# Fitting a minibinder to an archaeal KH domain

The target, a KH type-2 domain-containing protein from Archaea, presents a mostly helical site where nonpolar side chains lie among serines and charged residues. A binder has to cover the greasy parts without stripping water from polar groups that then find no partner.

Target sequence: MEEEQKDKIKSMLDVEIDRIEEDGNKVTIFVPEGQAAKAIGSGGAVVRSVELVLDKELEIKETS

Starting minibinder, 84 residues: GPVDVDALIDEKAKNKPPLVVEVLRKISGKFDKLSSKEKVLLFFDTAKEVAGKDASRIFSQAIPIVFDIMVLVRAAQGLPPYDQ

Structure prediction before any mutation:
């Protein structure tokens, strides 16, 4: 994943990102413990918006 | 019939910071003209223009409202609420 795309993800999410992993069409974003719901957003809207921009499947996991 | 997007913004964002309302109003005329991806990109770019360093916070608060309104606009056009 290009640094510009990583910077866009970081700027779209209102949480700190510990790391981003990409495996084909799937991107996993690791956020601090307790922050997954905030990252996902109401009704999954934040995650869905990032999926639309990246044209990839997104998963949020907590670093624990 | 046509959906009054500005009225929906007033209702759905009445508890939100003024910057959230401002960003929503700047894109209100384009809800029925843009694809979902185009809406998200324009909305995020507008949030950056309006809120600078606070763009991610404003975007995250406003984007659920964008999708709620998009569902209603698409329903009025006989379209499904979201892709996928």
């Amino acid at each position: 994943m290009e640094e510009e795309q990583k910077d866009k993800i970081k700027s779209m999410l209102d949480v700190e990102i510990d790391r981003i992993e990409e495996d084909g069409n799937k991107v996993t974003i690791f956020v601090p413990e307790g922050q997954a719901a905030k990252a996902i957003g109401s009704g999954g809207a934040v995650v869905r918006s990032v999926e639309l921009v990246l044209d990839k499947e997104l998963e949020i996991k907590e670093t624990s | 019939g046509p959906v009054d997007v500005d009225a929906l913004i007033d209702e759905k964002a009445k508890n939100k910071p003024p910057l959230v309302v401002e960003v929503l109003r700047k894109i209100s005329g384009k809800f029925d003209k843009l694809s979902s991806k185009e809406k998200v990109l324009l909305f995020f770019d507008t949030a950056k223009e309006v809120a600078g360093k606070d763009a991610s916070r404003i975007f995250s608060q406003a984007i659920p409202i964008v999708f709620d309104i998009m569902v209603l606009v698409r329903a009025a056009q006989g379209l499904p609420p979201y892709d996928q």

All structures and binding outcomes here are computed, and none has been measured.

The binder meets the site mainly through its third and fourth helices. Each candidate is made from the best design so far and compared with it, and edits carry forward only where stated.

## Candidate 1: F44G + F67M

Binder Phe44, in helix 3, rests against target Ser11 and Met12, while Phe67, in helix 4, covers target Ala45, Arg48, Ser49 and Leu52. The F44G + F67M variant is predicted to bind less tightly than the starting design. Gly44 makes no lasting contact, and Met67 reaches only Ala45 and Arg48. Lost packing is the likely cost, though the edits cannot be judged separately.

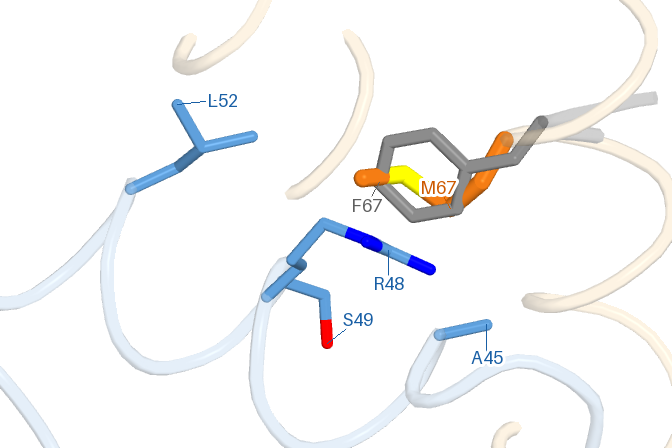
F67M is shown with the old side chain in gray, the new one in orange, and target Ala45, Arg48, Ser49 and Leu52 in blue. Dashes in these pictures mark polar contacts in a single prediction; a bond that most other predictions lack is treated as absent in the text.

## Candidate 2: F67K

Lysine replaces the same binder ring, which spans target Ala45, Arg48, Ser49 and Leu52. Predicted binding deteriorates. Lys67 holds only Ala45 and brings a positive charge near Arg48. Binder Phe59 and Ile63 also lose target Ser49, and binder Tyr82 loses Arg48. Repulsion and poorer packing probably both contribute.

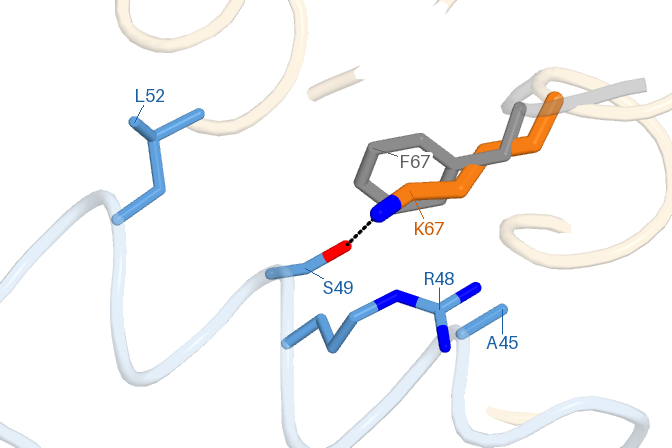
F67K is shown with target Ala45, Arg48, Ser49 and Leu52.

## Candidate 3: F44M

Binder Phe44, against target Ser11 and Met12, becomes methionine. Modelled engagement with the target likely intensifies. Met44 keeps both contacts and adds target Lys8, while binder Lys48 gains a hydrogen bond to Ser11. A flexible nonpolar chain may fit here better than a rigid ring. F44M carries forward.

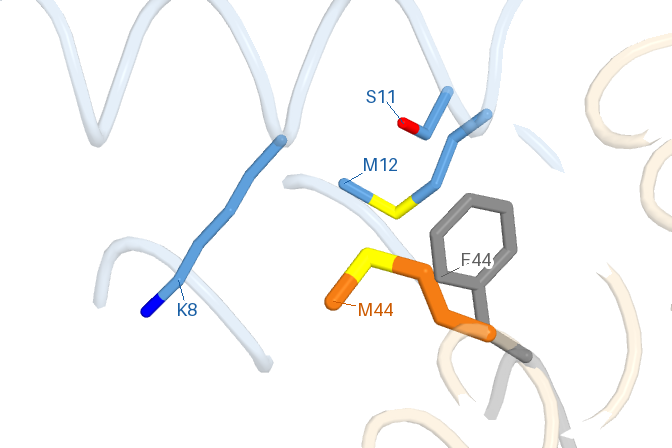
F44M is shown with target Lys8, Ser11 and Met12.

## Candidate 4: A76E

Binder Ala76, in helix 4, has no regular target partner and becomes glutamate. This variant is predicted to bind about as tightly as the best design so far. Glu76 also stays clear of the target, which probably explains the indifference.

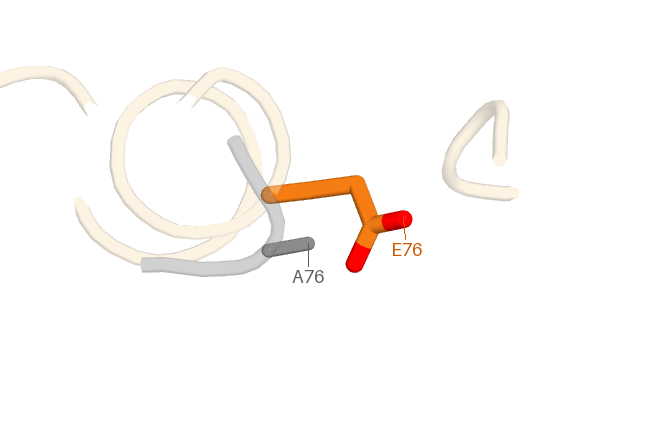
A76E is shown, with no target residue near enough to draw.

## Candidate 5: K37W

Binder Lys37, in helix 3, lies along target Leu52 and Val53. With tryptophan in its place, predicted binding deteriorates sharply. No reliable bound arrangement emerges, so the new contacts are unknown. The ring's bulk or the missing charge could be responsible.

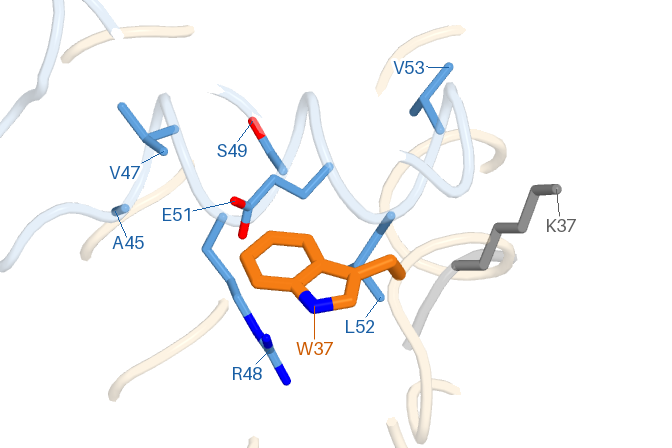
K37W is laid onto the earlier design's pose, near target Arg48, Ser49, Leu52 and Val53.

## Candidate 6: S60H

Histidine replaces binder Ser60, a helix 4 residue that only grazes target Met12, Asp14 and Val46. Modelled engagement likely fades. His60 contacts target Asp14, Lys38 and Val46 and hydrogen-bonds to the Lys38 backbone. Binder Ser56 gains contact with Asp14 and a bond to the target Ser11 backbone. However, binder Lys48 loses its bond to Ser11, and binder Arg57 leaves Asp14. These losses may outweigh the gains.

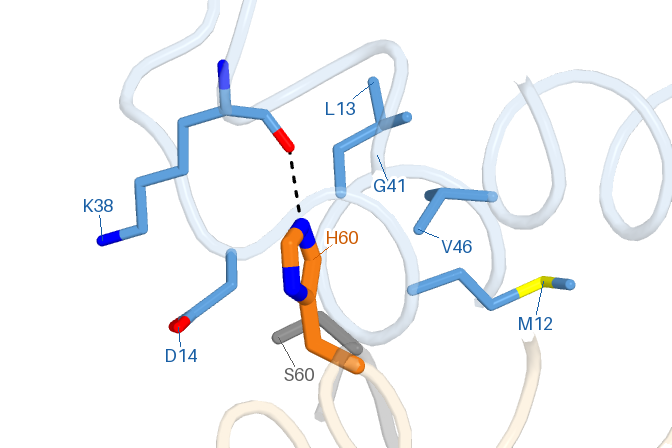
S60H is shown with target Met12, Asp14, Lys38 and Val46.

## Candidate 7: S56D + R57H

In binder helix 4, Ser56 touches target Ser11, and Arg57 touches target Asp14. The S56D + R57H variant is predicted to bind far less tightly. His57 hydrogen-bonds to Asp14, but Asp56, still against Ser11, puts a negative charge near that same carboxylate. Binder Ser36, Met44 and Lys48 lose their links to target Leu52, Lys8 and Ser11, respectively. Adding an acid while removing a positive neighbor plausibly repels Asp14, although neither edit is isolated.

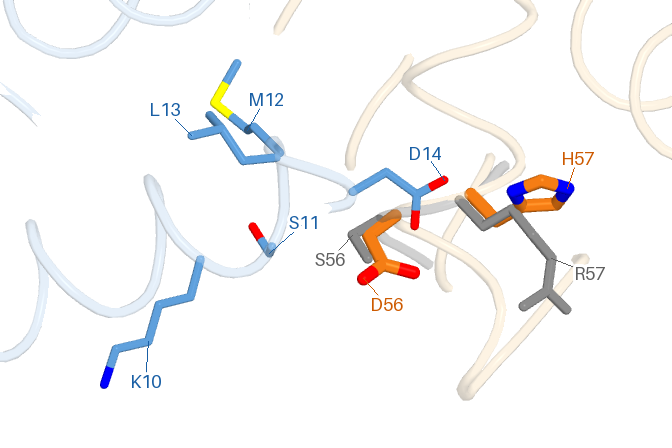
S56D + R57H is shown with target Ser11, Met12 and Asp14.

## Candidate 8: S60Q

Binder Ser60, lightly brushing target Met12, Asp14 and Val46, now becomes glutamine. Predicted binding deteriorates. Like histidine, Gln60 reaches target Asp14, Lys38 and Val46 and bonds to the Lys38 backbone, and again binder Lys48 loses its bond to target Ser11. Both results suggest that a larger side chain here disturbs the nearby fit, so added contacts need not be a net gain.

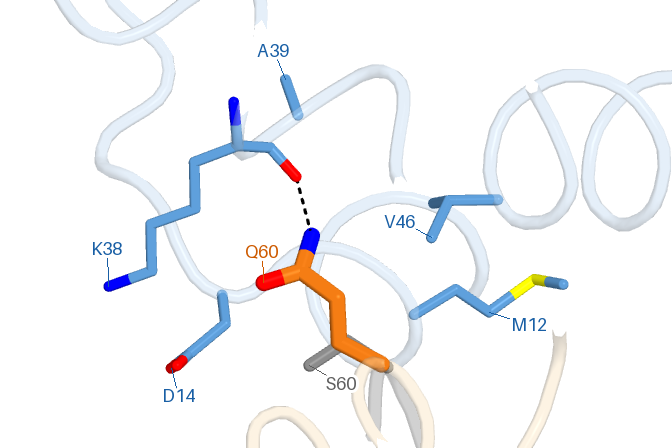
S60Q is shown with target Met12, Asp14, Lys38 and Val46.

## Candidate 9: K48S

Binder Lys48, in helix 3, hydrogen-bonds to target Ser11 and is changed to serine. Computed engagement likely weakens. Ser48 makes no persistent contact, probably because it is too short to span the gap.

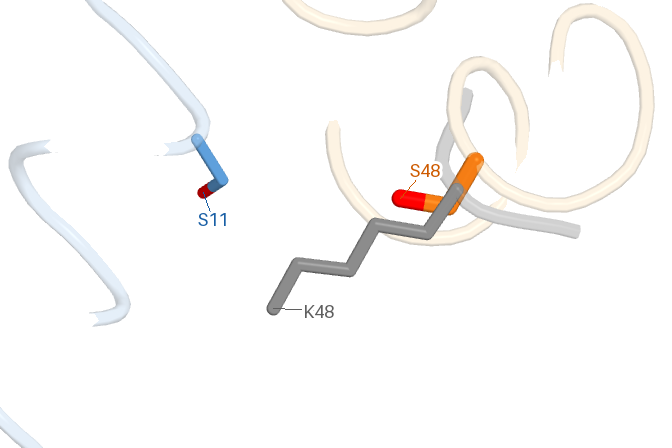
K48S is shown with target Ser11.

## Candidate 10: G1N

Asparagine replaces Gly1, at the binder's amino terminus, which has no stable contact with the target. The variant is predicted to bind less tightly. Asn1 finds no partner either. Elsewhere, binder Tyr82 gains a hydrogen bond to target Arg48, and binder Met44 loses target Lys8. The contacts do not explain how this edit acts.

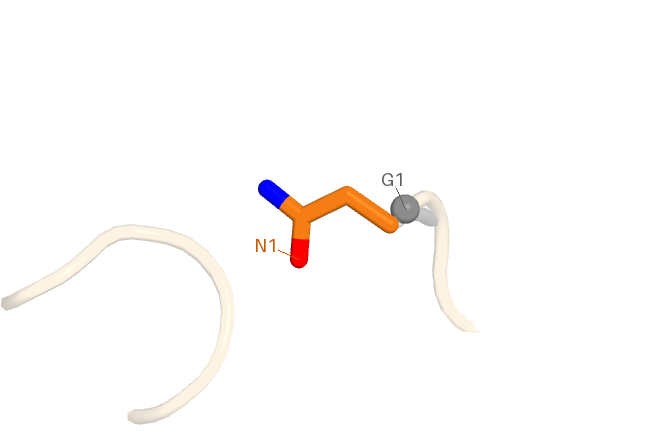
G1N is shown, with no target residue within drawing range.

## Candidate 11: K37M

Binder Lys37, against target Leu52 and Val53, becomes methionine. Predicted binding deteriorates greatly, and the binder again cannot be placed with confidence. Methionine is close to lysine in size, so bulk alone cannot account for both edits at this position. Both remove the charged amine, which may matter in a way the nonpolar contacts do not reveal.

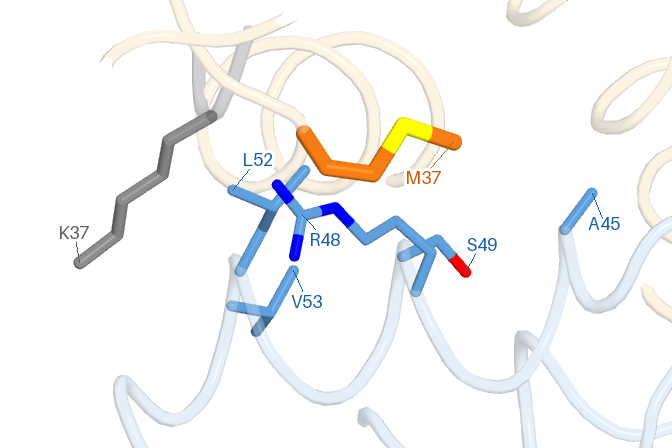
K37M is laid onto the earlier design's pose, near target Ser49, Leu52 and Val53.

## Candidate 12: S36A + Y82E

Binder Ser36, in helix 3, touches target Leu52. Tyr82, in the binder's tail, leans on target Arg48 and hydrogen-bonds to it through the backbone. With S36A + Y82E, modelled engagement likely intensifies. Ala36 stays against Leu52, while Glu82 has no settled contact. Alanine may suit the leucine better than a hydroxyl does, or glutamate may attract Arg48 from a distance, but neither edit can take the credit alone. Both carry forward.

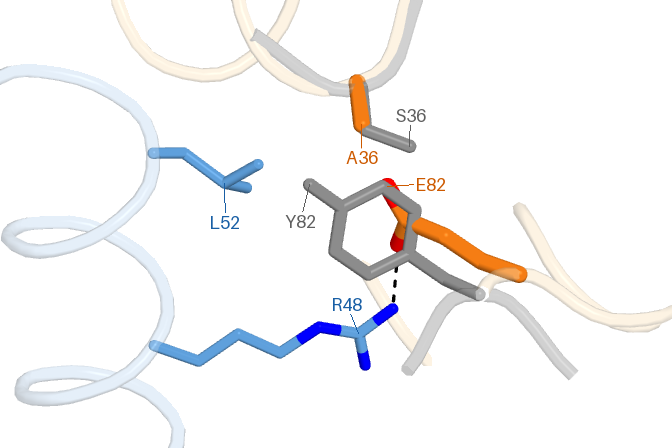
S36A + Y82E is shown with target Arg48 and Leu52.

## Candidate 13: V20A

Binder Val20, in helix 2, sits away from the interface and becomes alanine. This variant is predicted to bind more tightly than the best design so far. Ala20 is also out of reach of the target, so contacts offer no explanation. A shift in the binder's own packing is one possibility. V20A carries forward.

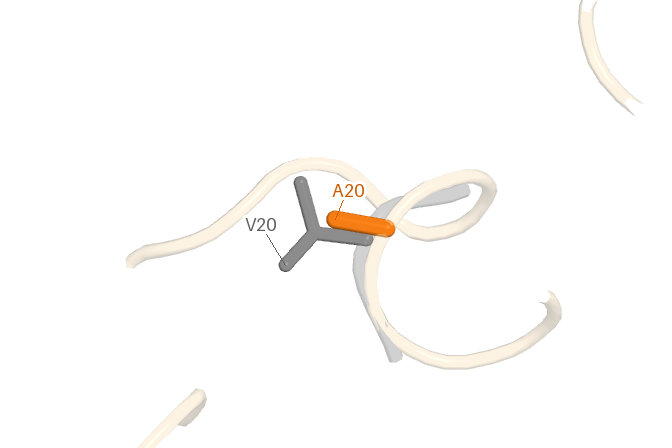
V20A is shown, with no target residue close enough to appear.

## Candidate 14: M44D

Aspartate replaces binder Met44, which lies against target Lys8, Ser11 and Met12. Predicted binding deteriorates steeply. Binder Asp44 and Asp45 form salt bridges with Lys8, but position 44 loses Ser11 and Met12, and binder Lys48 sits near the like charge of Lys8. Salt bridges compete with water, and these apparently cannot repay the lost nonpolar packing.

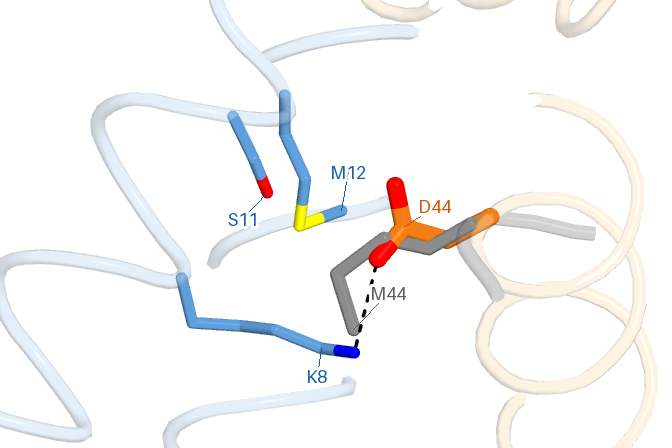
M44D is shown with target Lys8, Ser11 and Met12.

## Candidate 15: R57K + D83E

Binder Arg57 rests on target Asp14, and Asp83, in the binder's tail, just skims target Arg48. After R57K + D83E, modelled engagement likely remains steady. Lys57 keeps Asp14, Glu83 has no regular partner, and binder Lys48 gains packing against target Ser11. Both edits preserve charge, which may be why little changes.

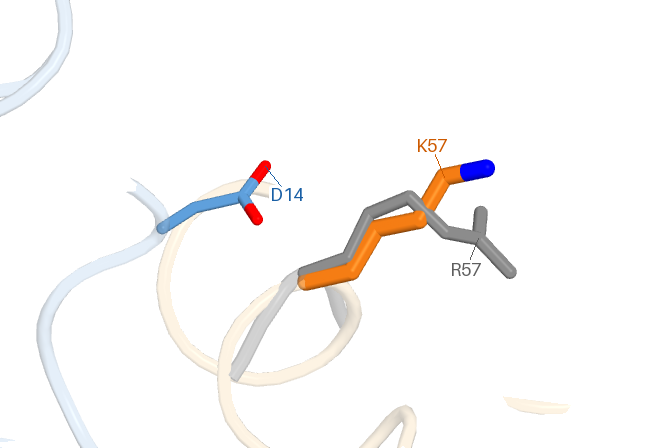
R57K is shown with target Asp14.

## Candidate 16: V40N + M70L

Binder Val40, in helix 3, sits against target Ser49 and Val53, while Met70, in helix 4, scarcely reaches target Arg48. The V40N + M70L variant is predicted to bind far less tightly. Asn40 hydrogen-bonds to Ser49 but gives up Val53, and Leu70 makes no lasting contact. Binder Ile63 gains target Val46, while binder Met44 loses target Ser11. A polar amide in a nonpolar patch is a plausible cause, though M70L may contribute.

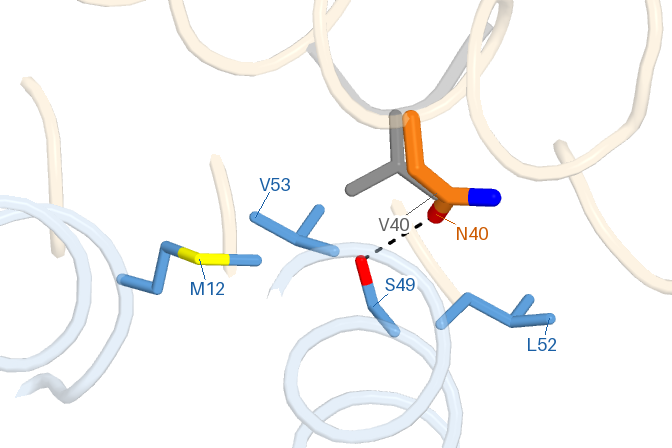
V40N is shown with target Met12, Ser49, Leu52 and Val53.

## Candidate 17: N15D

Binder Asn15, a loop residue without a stable target contact, becomes aspartate. Predicted binding remains comparable. Asp15 also lies off the interface, where its charge probably matters little.

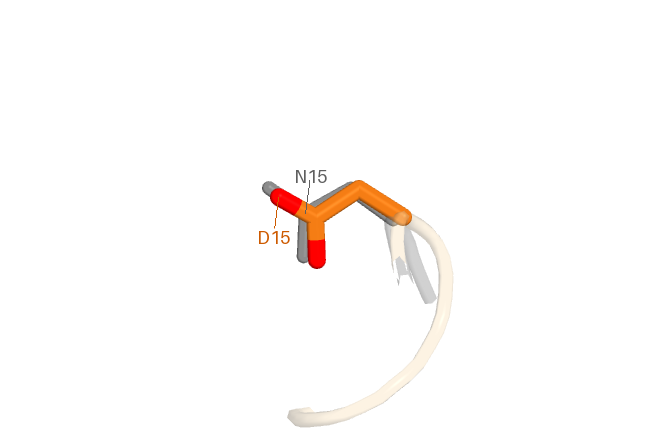
N15D is shown, with no target residue near enough to include.

## The final design

The best design overall combines V20A + S36A + F44M + Y82E. It is predicted to bind far better than the starting design, and its interface is modelled with confidence.

Final sequence: GPVDVDALIDEKAKNKPPLAVEVLRKISGKFDKLSAKEKVLLFMDTAKEVAGKDASRIFSQAIPIVFDIMVLVRAAQGLPPEDQ

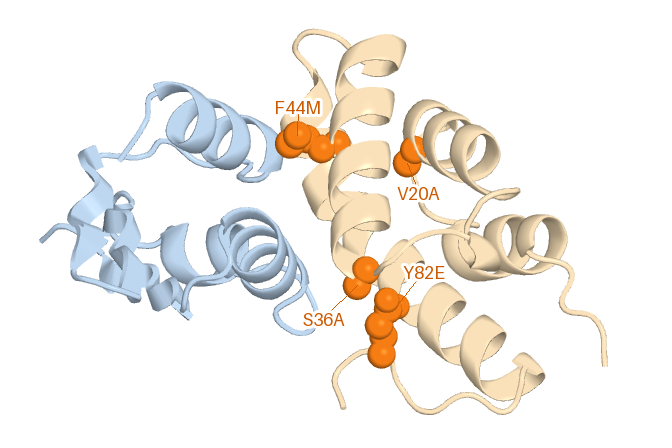
The final complex is shown with the target in pale blue, the binder in pale orange, and side chains that differ from the start as orange spheres.

## What this target wants from a binder

The predictions favor a largely nonpolar face on two helices. On binder helix 3, Ala36, Lys37, Val40 and Leu41 cover the patch around target Leu52 and Val53, and flexible Met44 fits against target Lys8, Ser11 and Met12. On helix 4, Phe67 spreads its ring over target Ala45, Arg48 and Leu52. Binder Phe59 bridges target Met12 and Ser49, and binder Ile63 and Pro64 meet Ala45, though these, like Leu41, are untested.

Around that face, the predictions favor lysine at binder position 37, small Ser60, and neutral Ser56 beside a positive residue at 57, near target Asp14. Lysine is also preferred to serine at binder position 48, although its hydrogen bond is not a steady feature of the final model.

They disfavor like charges beside target Arg48 or Asp14, nonpolar replacements for binder Lys37, larger side chains at 60, and trading nonpolar packing for a polar contact at 44 and possibly at 40.